# A minibinder for an ASCH domain-containing protein

The target was an ASCH domain-containing protein from Mesorhizobium.

Target sequence: MKGSPRNMTTPSSADSPPAISIQQPWAELILQGKKSIEVRSWNPTYRGPVWLHTGLKVNEELDEQFGLSGLYRGGFVGRFELANIIRFDVDRWSMWRSRHLVEGPMIGELYGWMIREPIRMRPIPSKGKLGLFHPEPEVQHLLDSSVD

Starting binder sequence: SRRDIRLVRRLRRLLRRARRLRGPEQDAVFEQMYEILDQLPSYYAMIIEMRLEDLHYLAQEGLPEFAANADNVEGVVERYLQALEAEEAAAA

Predicted structure:
Amino acid sequence: MKGSPRNMTTPSSADSPPAISIQQPWAELILQGKKSIEVRSWNPTYRGPVWLHTGLKVNEELDEQFGLSGLYRGGFVGRFELANIIRFDVDRWSMWRSRHLVEGPMIGELYGWMIREPIRMRPIPSKGKLGLFHPEPEVQHLLDSSVD
Amino acid sequence: SRRDIRLVRRLRRLLRRARRLRGPEQDAVFEQMYEILDQLPSYYAMIIEMRLEDLHYLAQEGLPEFAANADNVEGVVERYLQALEAEEAAAA
Repeated sequence: MKGSPRNMTTPSSADSPPAISIQQPWAELILQGKKSIEVRSWNPTYRGPVWLHTGLKVNEELDEQFGLSGLYRGGFVGRFELANIIRFDVDRWSMWRSRHLVEGPMIGELYGWMIREPIRMRPIPSKGKLGLFHPEPEVQHLLDSSVD
Repeated sequence: SRRDIRLVRRLRRLLRRARRLRGPEQDAVFEQMYEILDQLPSYYAMIIEMRLEDLHYLAQEGLPEFAANADNVEGVVERYLQALEAEEAAAA
């Protein structure tokens, strides 16, 4: 009998993927495949597809740092697979900087959310929520229609 | 700068207050903290904002990770304050 780690399935009446709000330009860098690790301070048990939302906040300095302009804000822009979450230490932070794209030092306890298979979609305006959230039913319908 | 030091000290006080609150009053304190972060240098503000958003989520959901994460955020804020104070002292 091969022992595989059991996937922890979130008990839910909703079968639809959750969403997460990530500020620009980080969301665009994920969609371009340049950023494959999202930095967060907590480690949920959820793994699987995640709708990518981006908020209204503008950080012109960061946009310029990455040579980006005209970024969509205030809605859903794609989807990705949350494959795994790792805990950073100083060595991992430095080793995977090319994936998380954060130039500064590691400050405090941080987790890396490993992203696979980013898919860009036509933006759908919507308010975001904190953490991993479930889009409202009407928004979920639009999201389901936007991917092939 | 002395302005940034004052803002981060206020942020520290608000974070301690948020830990003792719940519901809409707690949400209002988080919003004040976000407003402070909009006025601070981008790297530290980015890191602290991400952590505060995670902490805020944990509070809203009543998740047990809140206390440990709140301790971690306070540590990051304290480290930021110490860095600002050192920078100010070196500029004098």

Every structure and binding effect described here was predicted by computation, not measured.

## Step 1: Y57M

Tyr57, in the binder's third helix, packed against the target's Trp42, Leu130 and Gly131. With methionine in its place, the design underperformed the starting binder in silico. Met57 still reached all three residues, so the contacts alone did not explain the decline; a flexible chain may have fitted this surface less snugly than the ring.

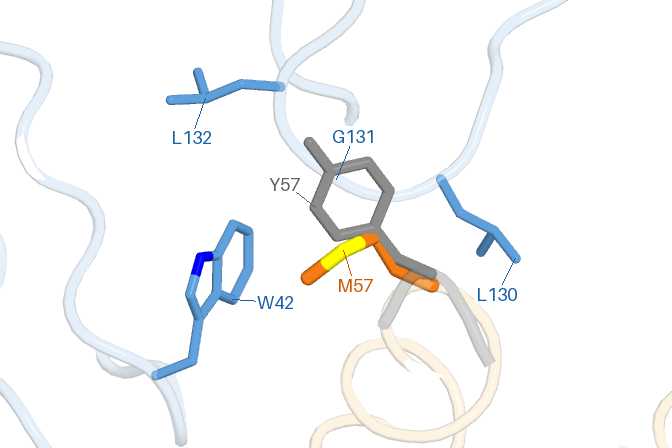
Y57M beside target Trp42, Leu130, Gly131 and Leu132, with the old side chain in gray, the new one in orange and target residues in blue. The close-ups each come from a single predicted structure, whose polar contacts are dashed; the text follows the consensus of the predictions, so the two can differ.

## Step 2: Y34W

Tyr34, in the binder's second helix, had no steady contact with the target. The tryptophan variant underperformed in silico. Trp34 likewise found no lasting partner, although binder Met50 gained packing on target Val39, and binder Glu53 formed a salt bridge with target Arg40. These gains left the poorer result unexplained.

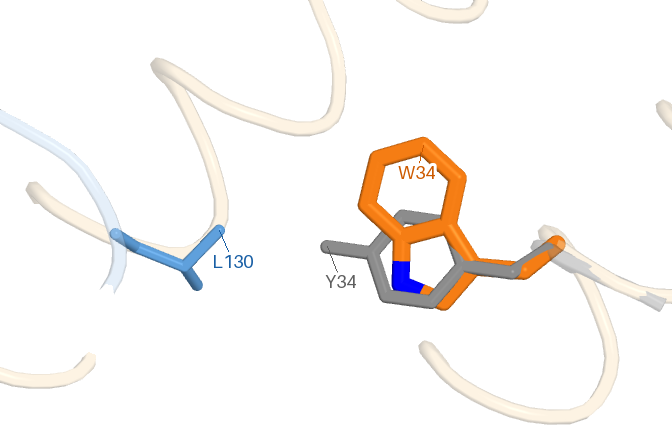
Y34W shown with target Leu130.

## Step 3: D54R

Asp54, in the binder's third helix, formed a salt bridge with target Arg40, hydrogen-bonded to the side chain and backbone of Ser41, and packed on Trp42. Arginine here underperformed in silico by a wide margin. No reliable binding arrangement was predicted. A long cation had replaced a short hydrogen-bond acceptor, probably disrupting the bonds to Ser41 and bringing like charges together near Arg40.

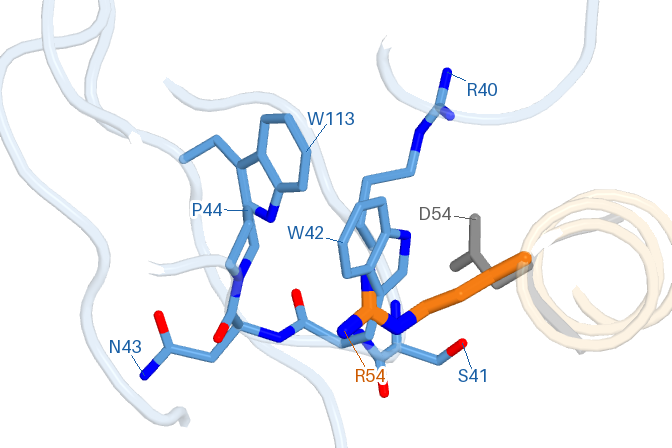
D54R laid onto the earlier design's pose, with target residues including Arg40, Ser41 and Trp42.

## Step 4: D54L

The next substitution exchanged the same aspartate, the partner of target Arg40, Ser41 and Trp42, for leucine. In silico, the variant severely underperformed the current lead, still the starting binder. Its placement on the target was uncertain. Leucine resembles aspartate in its branching but cannot hydrogen-bond through its side chain, which suggested that the site needed polar chemistry as well as a suitable shape.

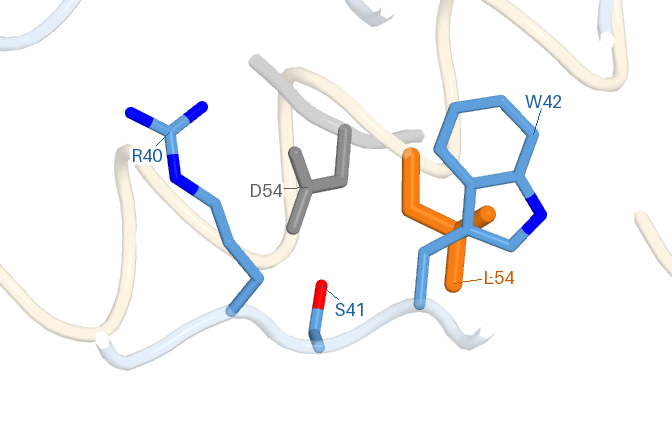
D54L with target Arg40, Ser41 and Trp42.

## Step 5: E53G

Binder Glu53, also in the third helix, rested against target Leu130. Removing its side chain left performance in silico essentially unchanged, and the current lead was kept. Gly53 only grazed Leu130. The glutamate apparently offered little net benefit, perhaps because its packing was offset by the cost of holding a carboxylate near a hydrophobic residue.

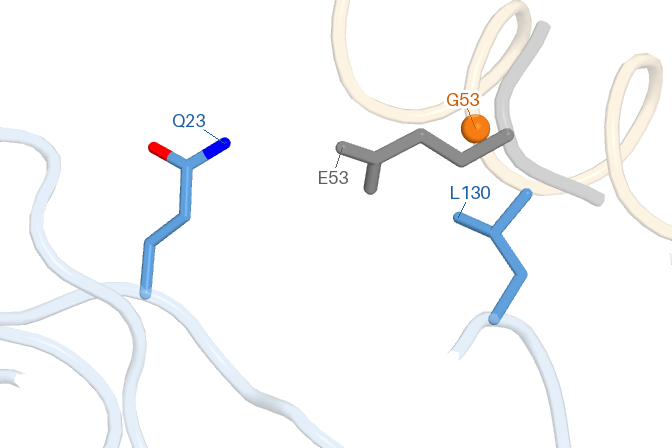
E53G with target Gln23 and Leu130.

## Step 6: Y57L

Leucine was substituted for binder Tyr57, whose ring lay against target Trp42, Leu130 and Gly131. The design underperformed heavily in silico. The prediction settled on no dependable complex, so new contacts could not be assigned. Taken with the methionine result, this suggested that hydrophobicity alone did not satisfy the position.

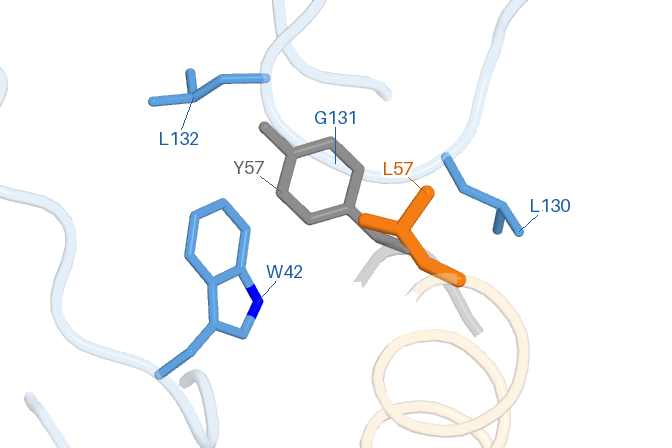
Y57L with target Trp42, Leu130, Gly131 and Leu132.

## Step 7: H56F

His56, in the binder's third helix, packed on target Leu130. Changing it to phenylalanine produced a design that greatly underperformed in silico. It could not be placed on the target with confidence. Phenylalanine would ordinarily suit a leucine neighbor, so histidine's smaller size or polar nitrogens may have mattered in a way the contacts did not reveal.

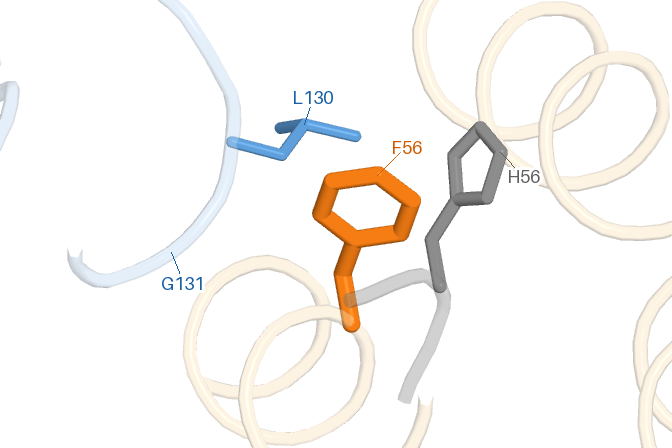
H56F with target Leu130 and Gly131.

## Step 8: E53K

This substitution reversed the charge of binder Glu53, which leaned on target Leu130. The variant outperformed the starting binder in silico and became the current lead. Lys53 packed on the same leucine, with no new partner to account for the gain. Its longer hydrocarbon stem may have covered Leu130 better, or its charge may have been more suitable; either would fit the indifference to glycine.

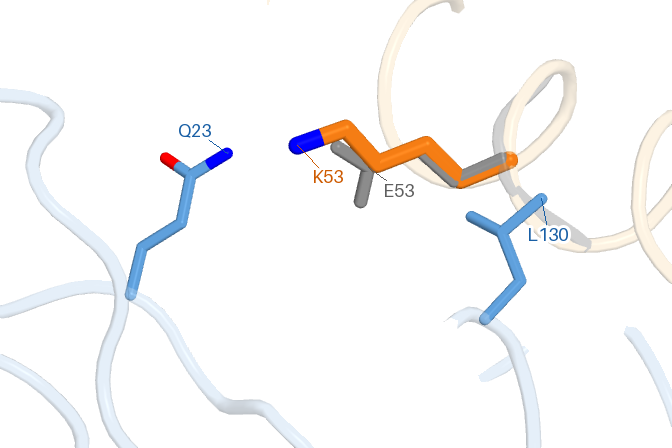
E53K with target Gln23 and Leu130.

## Step 9: Y43W

Tyr43, in the binder's third helix, packed along a target loop at Val102, Gly104, Pro105 and Ile107, and hydrogen-bonded to the Pro105 backbone. Tryptophan underperformed it in silico. The larger ring kept Val102, Gly104 and Pro105 and added Glu103, but lost both Ile107 and the hydrogen bond. Tyrosine's hydroxyl and narrower shape probably matched this loop better.

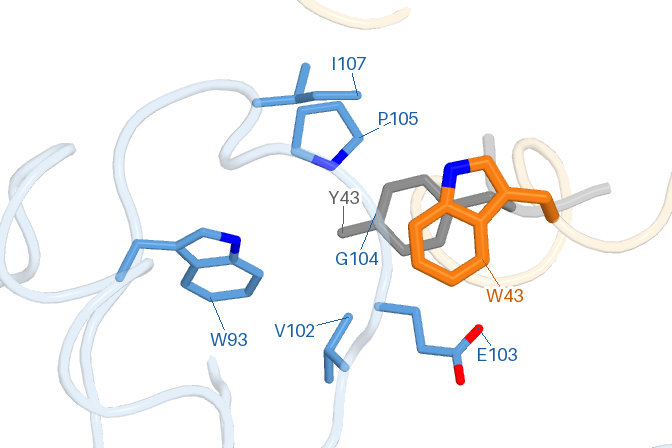
Y43W with target Trp93, Val102, Glu103, Gly104, Pro105 and Ile107.

## Step 10: D54K

In the current lead, binder Asp54 hydrogen-bonded to target Ser41 and packed on Trp42, though it no longer formed the salt bridge with Arg40. A lysine at this position sharply underperformed in silico. No trustworthy bound structure emerged. Lysine's ammonium group cannot accept hydrogen bonds, so losing the grip on Ser41 was a likely cause, possibly compounded by repulsion from Arg40.

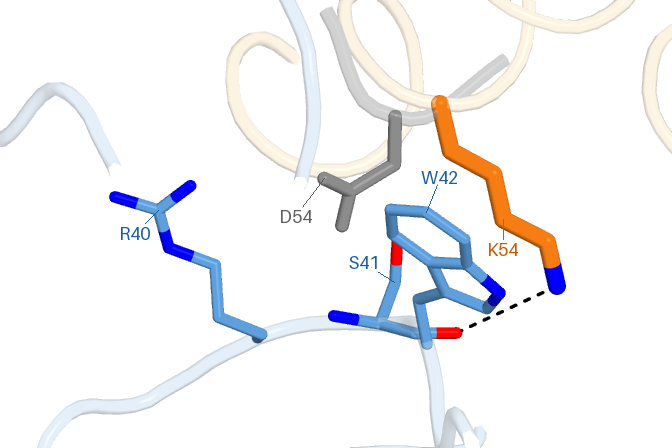
D54K with target Arg40, Ser41 and Trp42.

## Step 11: I47M

Ile47, in the binder's third helix, only brushed target Ile107. With methionine there, the design outperformed the current lead in silico by a large margin and replaced it, carrying E53K+I47M.

Met47 packed on target Leu110. Elsewhere, binder Tyr57 and Asn72 gained hydrogen bonds to the backbones of target Leu132 and Glu109, respectively, and binder Leu63 met target Trp42, while binder Arg51 lost its packing on target Gly108. The longer, unbranched side chain probably reached a hydrophobic patch that isoleucine could not, helping the whole interface settle.

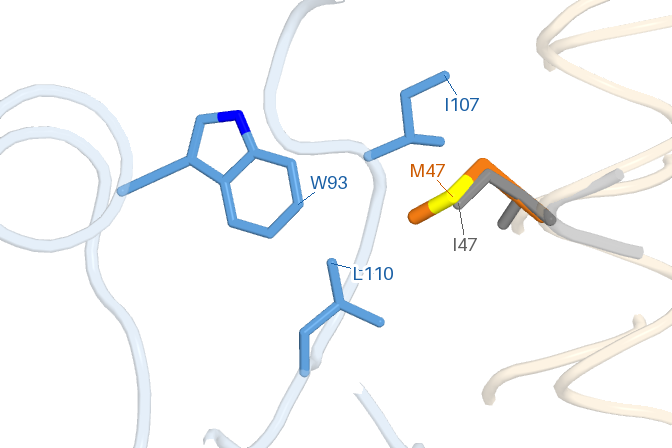
I47M with target Trp93, Ile107 and Leu110.

## Step 12: Y57V

Binder Tyr57, now bonded to the backbone of target Leu132 as well as packed on Trp42, Leu130 and Gly131, was shortened to valine. The result underperformed drastically in silico. Val57 retained only Leu130. Binder Arg51 shifted its packing from target Leu110 to Gly108, and binder Asn69 and Asn72 lost hydrogen bonds to target Ser41 and Glu109, respectively. A small side chain with no polar group seemed unable to anchor this region.

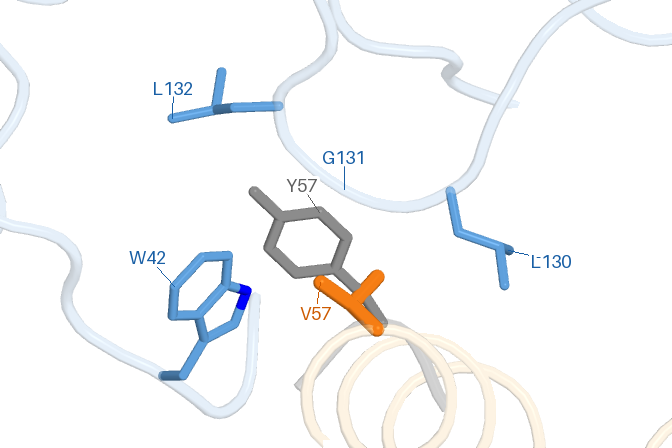
Y57V with target Trp42, Leu130, Gly131 and Leu132.

## Step 13: E49D

Glu49, in the binder's third helix, formed a salt bridge with target Lys57. The shorter aspartate performed about equally in silico and was not carried forward. Asp49 lost the bridge and made only glancing contact with target Gln23. That ion pair evidently contributed little, perhaps because binder Asp38 could also pair with the same lysine.

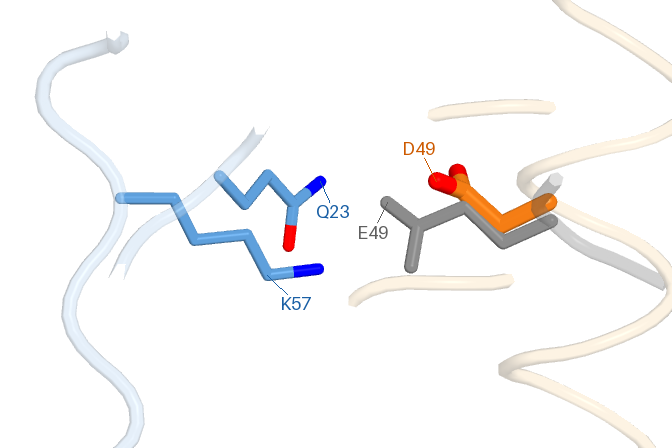
E49D with target Gln23 and Lys57.

## Step 14: L58N

Leu58, in the binder's third helix, packed on target Trp42. Its replacement by asparagine underperformed the current lead in silico. Asn58 scarcely reached the tryptophan. Binder Asn69 and Asn72 again lost their hydrogen bonds to target Ser41 and Glu109, while binder Arg51 regained target Gly108. A polar amide was probably a poor cover for the indole ring, with effects that spread to the binder's fourth helix.

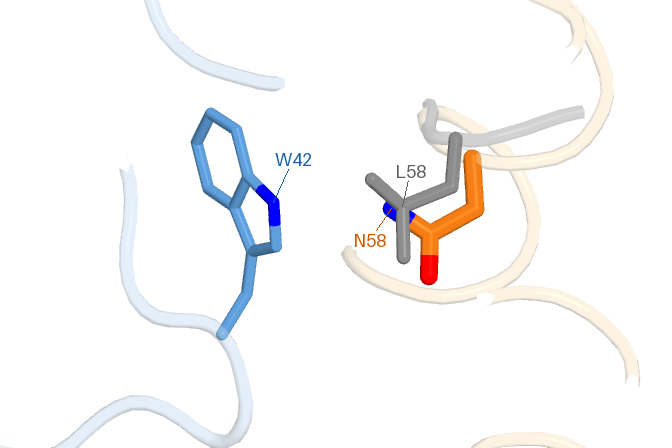
L58N with target Trp42.

## Step 15: R51M

Arg51, in the binder's third helix, packed on target Ser41 and Leu110 and hydrogen-bonded to the backbones of Ile107 and Glu109. Methionine outperformed it in silico, making E53K+I47M+R51M the current lead.

Met51 preserved the packing on Ser41 and Leu110 without either hydrogen bond, and binder Met50 lost contact with target Ser41. The remaining contacts did not explain the improvement by themselves. Plausibly, arginine's bonds had not repaid the cost of stripping water from its charged tip, whereas methionine supplied similar packing without that penalty.

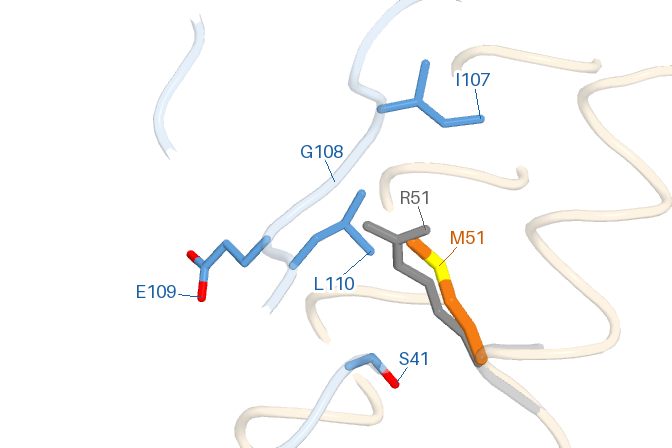
R51M with target Ser41, Ile107, Gly108, Glu109 and Leu110.

## Step 16: D54R

Arginine was tried again at binder position 54, where the aspartate of the current lead still bonded to target Ser41 and packed on Trp42. It underperformed in silico, though less severely than in step 3. Arg54 kept the Trp42 contact but lost the bonds to Ser41. Binder Tyr57 parted from target Trp42 and Leu132, and binder Asn69 lost its bond to the target's Ser41 backbone. The intervening substitutions may have cushioned the damage, but aspartate remained the preferred residue.

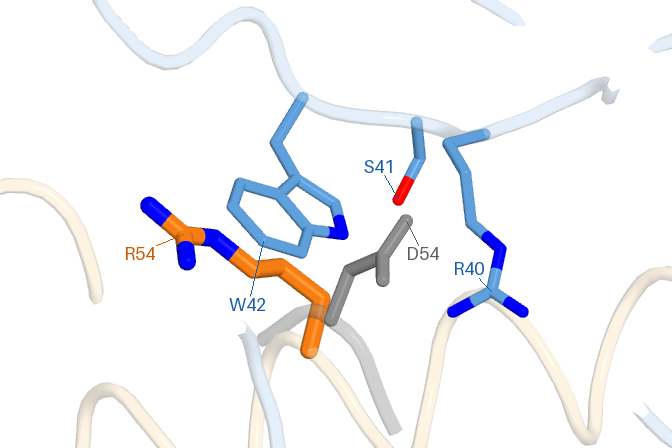
D54R with target Arg40, Ser41 and Trp42.

## Step 17: Y57T

Threonine was substituted for binder Tyr57, which contacted target Trp42, Leu130 and Gly131 and bonded to the Leu132 backbone. In silico, the variant roughly matched the current lead, which was retained. Thr57 packed on Trp42 and Gly131 and hydrogen-bonded to the Gly131 backbone.

Threonine is close to valine in size but shares a hydroxyl with tyrosine, so a bond to this loop's backbone may have mattered more than bulk. The comparison was imperfect, because methionine, leucine and valine had been tested in earlier leads.

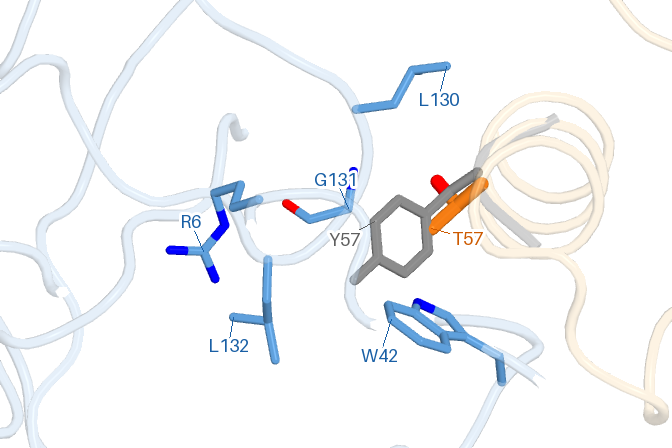
Y57T with target Arg6, Trp42, Leu130, Gly131 and Leu132.

## Step 18: Q60L

Gln60, in the binder's third helix, made only marginal contact with target Leu130. Leucine made no appreciable difference in silico and was not adopted. Leu60 touched that residue just as lightly, suggesting that the position lay too far out for added hydrophobicity to help.

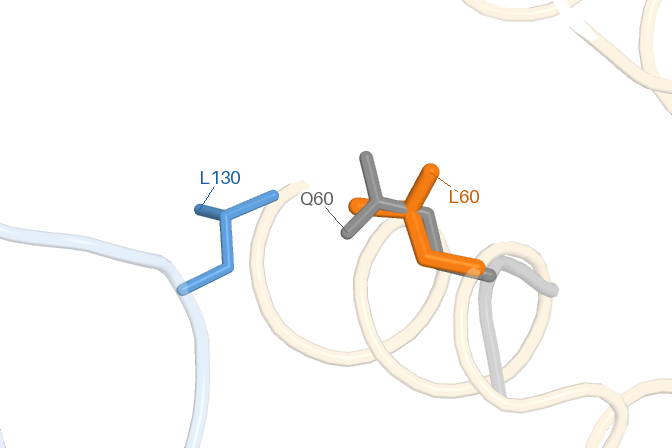
Q60L with target Leu130.

## What the predictions favor

The best design was the lead from step 15, E53K+I47M+R51M. It far outperformed the starting binder in silico, and its interface was predicted with confidence.

Final binder sequence: SRRDIRLVRRLRRLLRRARRLRGPEQDAVFEQMYEILDQLPSYYAMMIEMMLKDLHYLAQEGLPEFAANADNVEGVVERYLQALEAEEAAAA

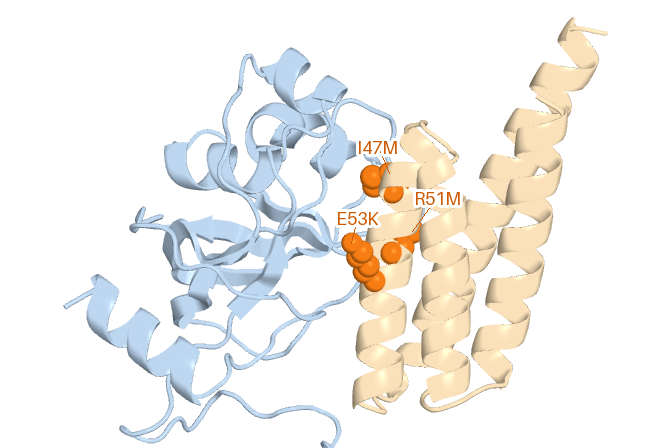
The final complex, with the target in pale blue, the binder in pale orange and the side chains that differ from the start as orange spheres.

The predictions favored a binder whose third helix combined hydrophobic packing with a few well-placed hydrogen bonds. At target Ser41, they called for a short acceptor, binder Asp54, supported by Asn69; leucine, lysine and arginine at position 54 all lowered predicted binding. Target Trp42 was covered by binder Tyr57, Leu58 and Leu63. Position 58 preferred leucine to a polar amide, while position 57 did best with a hydroxyl able to bond to the target's backbone, from tyrosine or threonine.

Around target Leu110, the predictions favored long, flexible, uncharged side chains: binder Met47, which also met target Ile107 in the final complex, and Met51. Binder Tyr43 suited the target loop from Val102 to Ile107, and Lys53 and His56 were the preferred neighbors of target Leu130. The salt bridge from binder Glu49 and the choice of glutamine or leucine at position 60 mattered little.

The substitutions to avoid, on these predictions, were those that removed Asp54, put a nonpolar side chain at binder position 57, made position 58 polar, or introduced larger rings at positions 34, 43 and 56.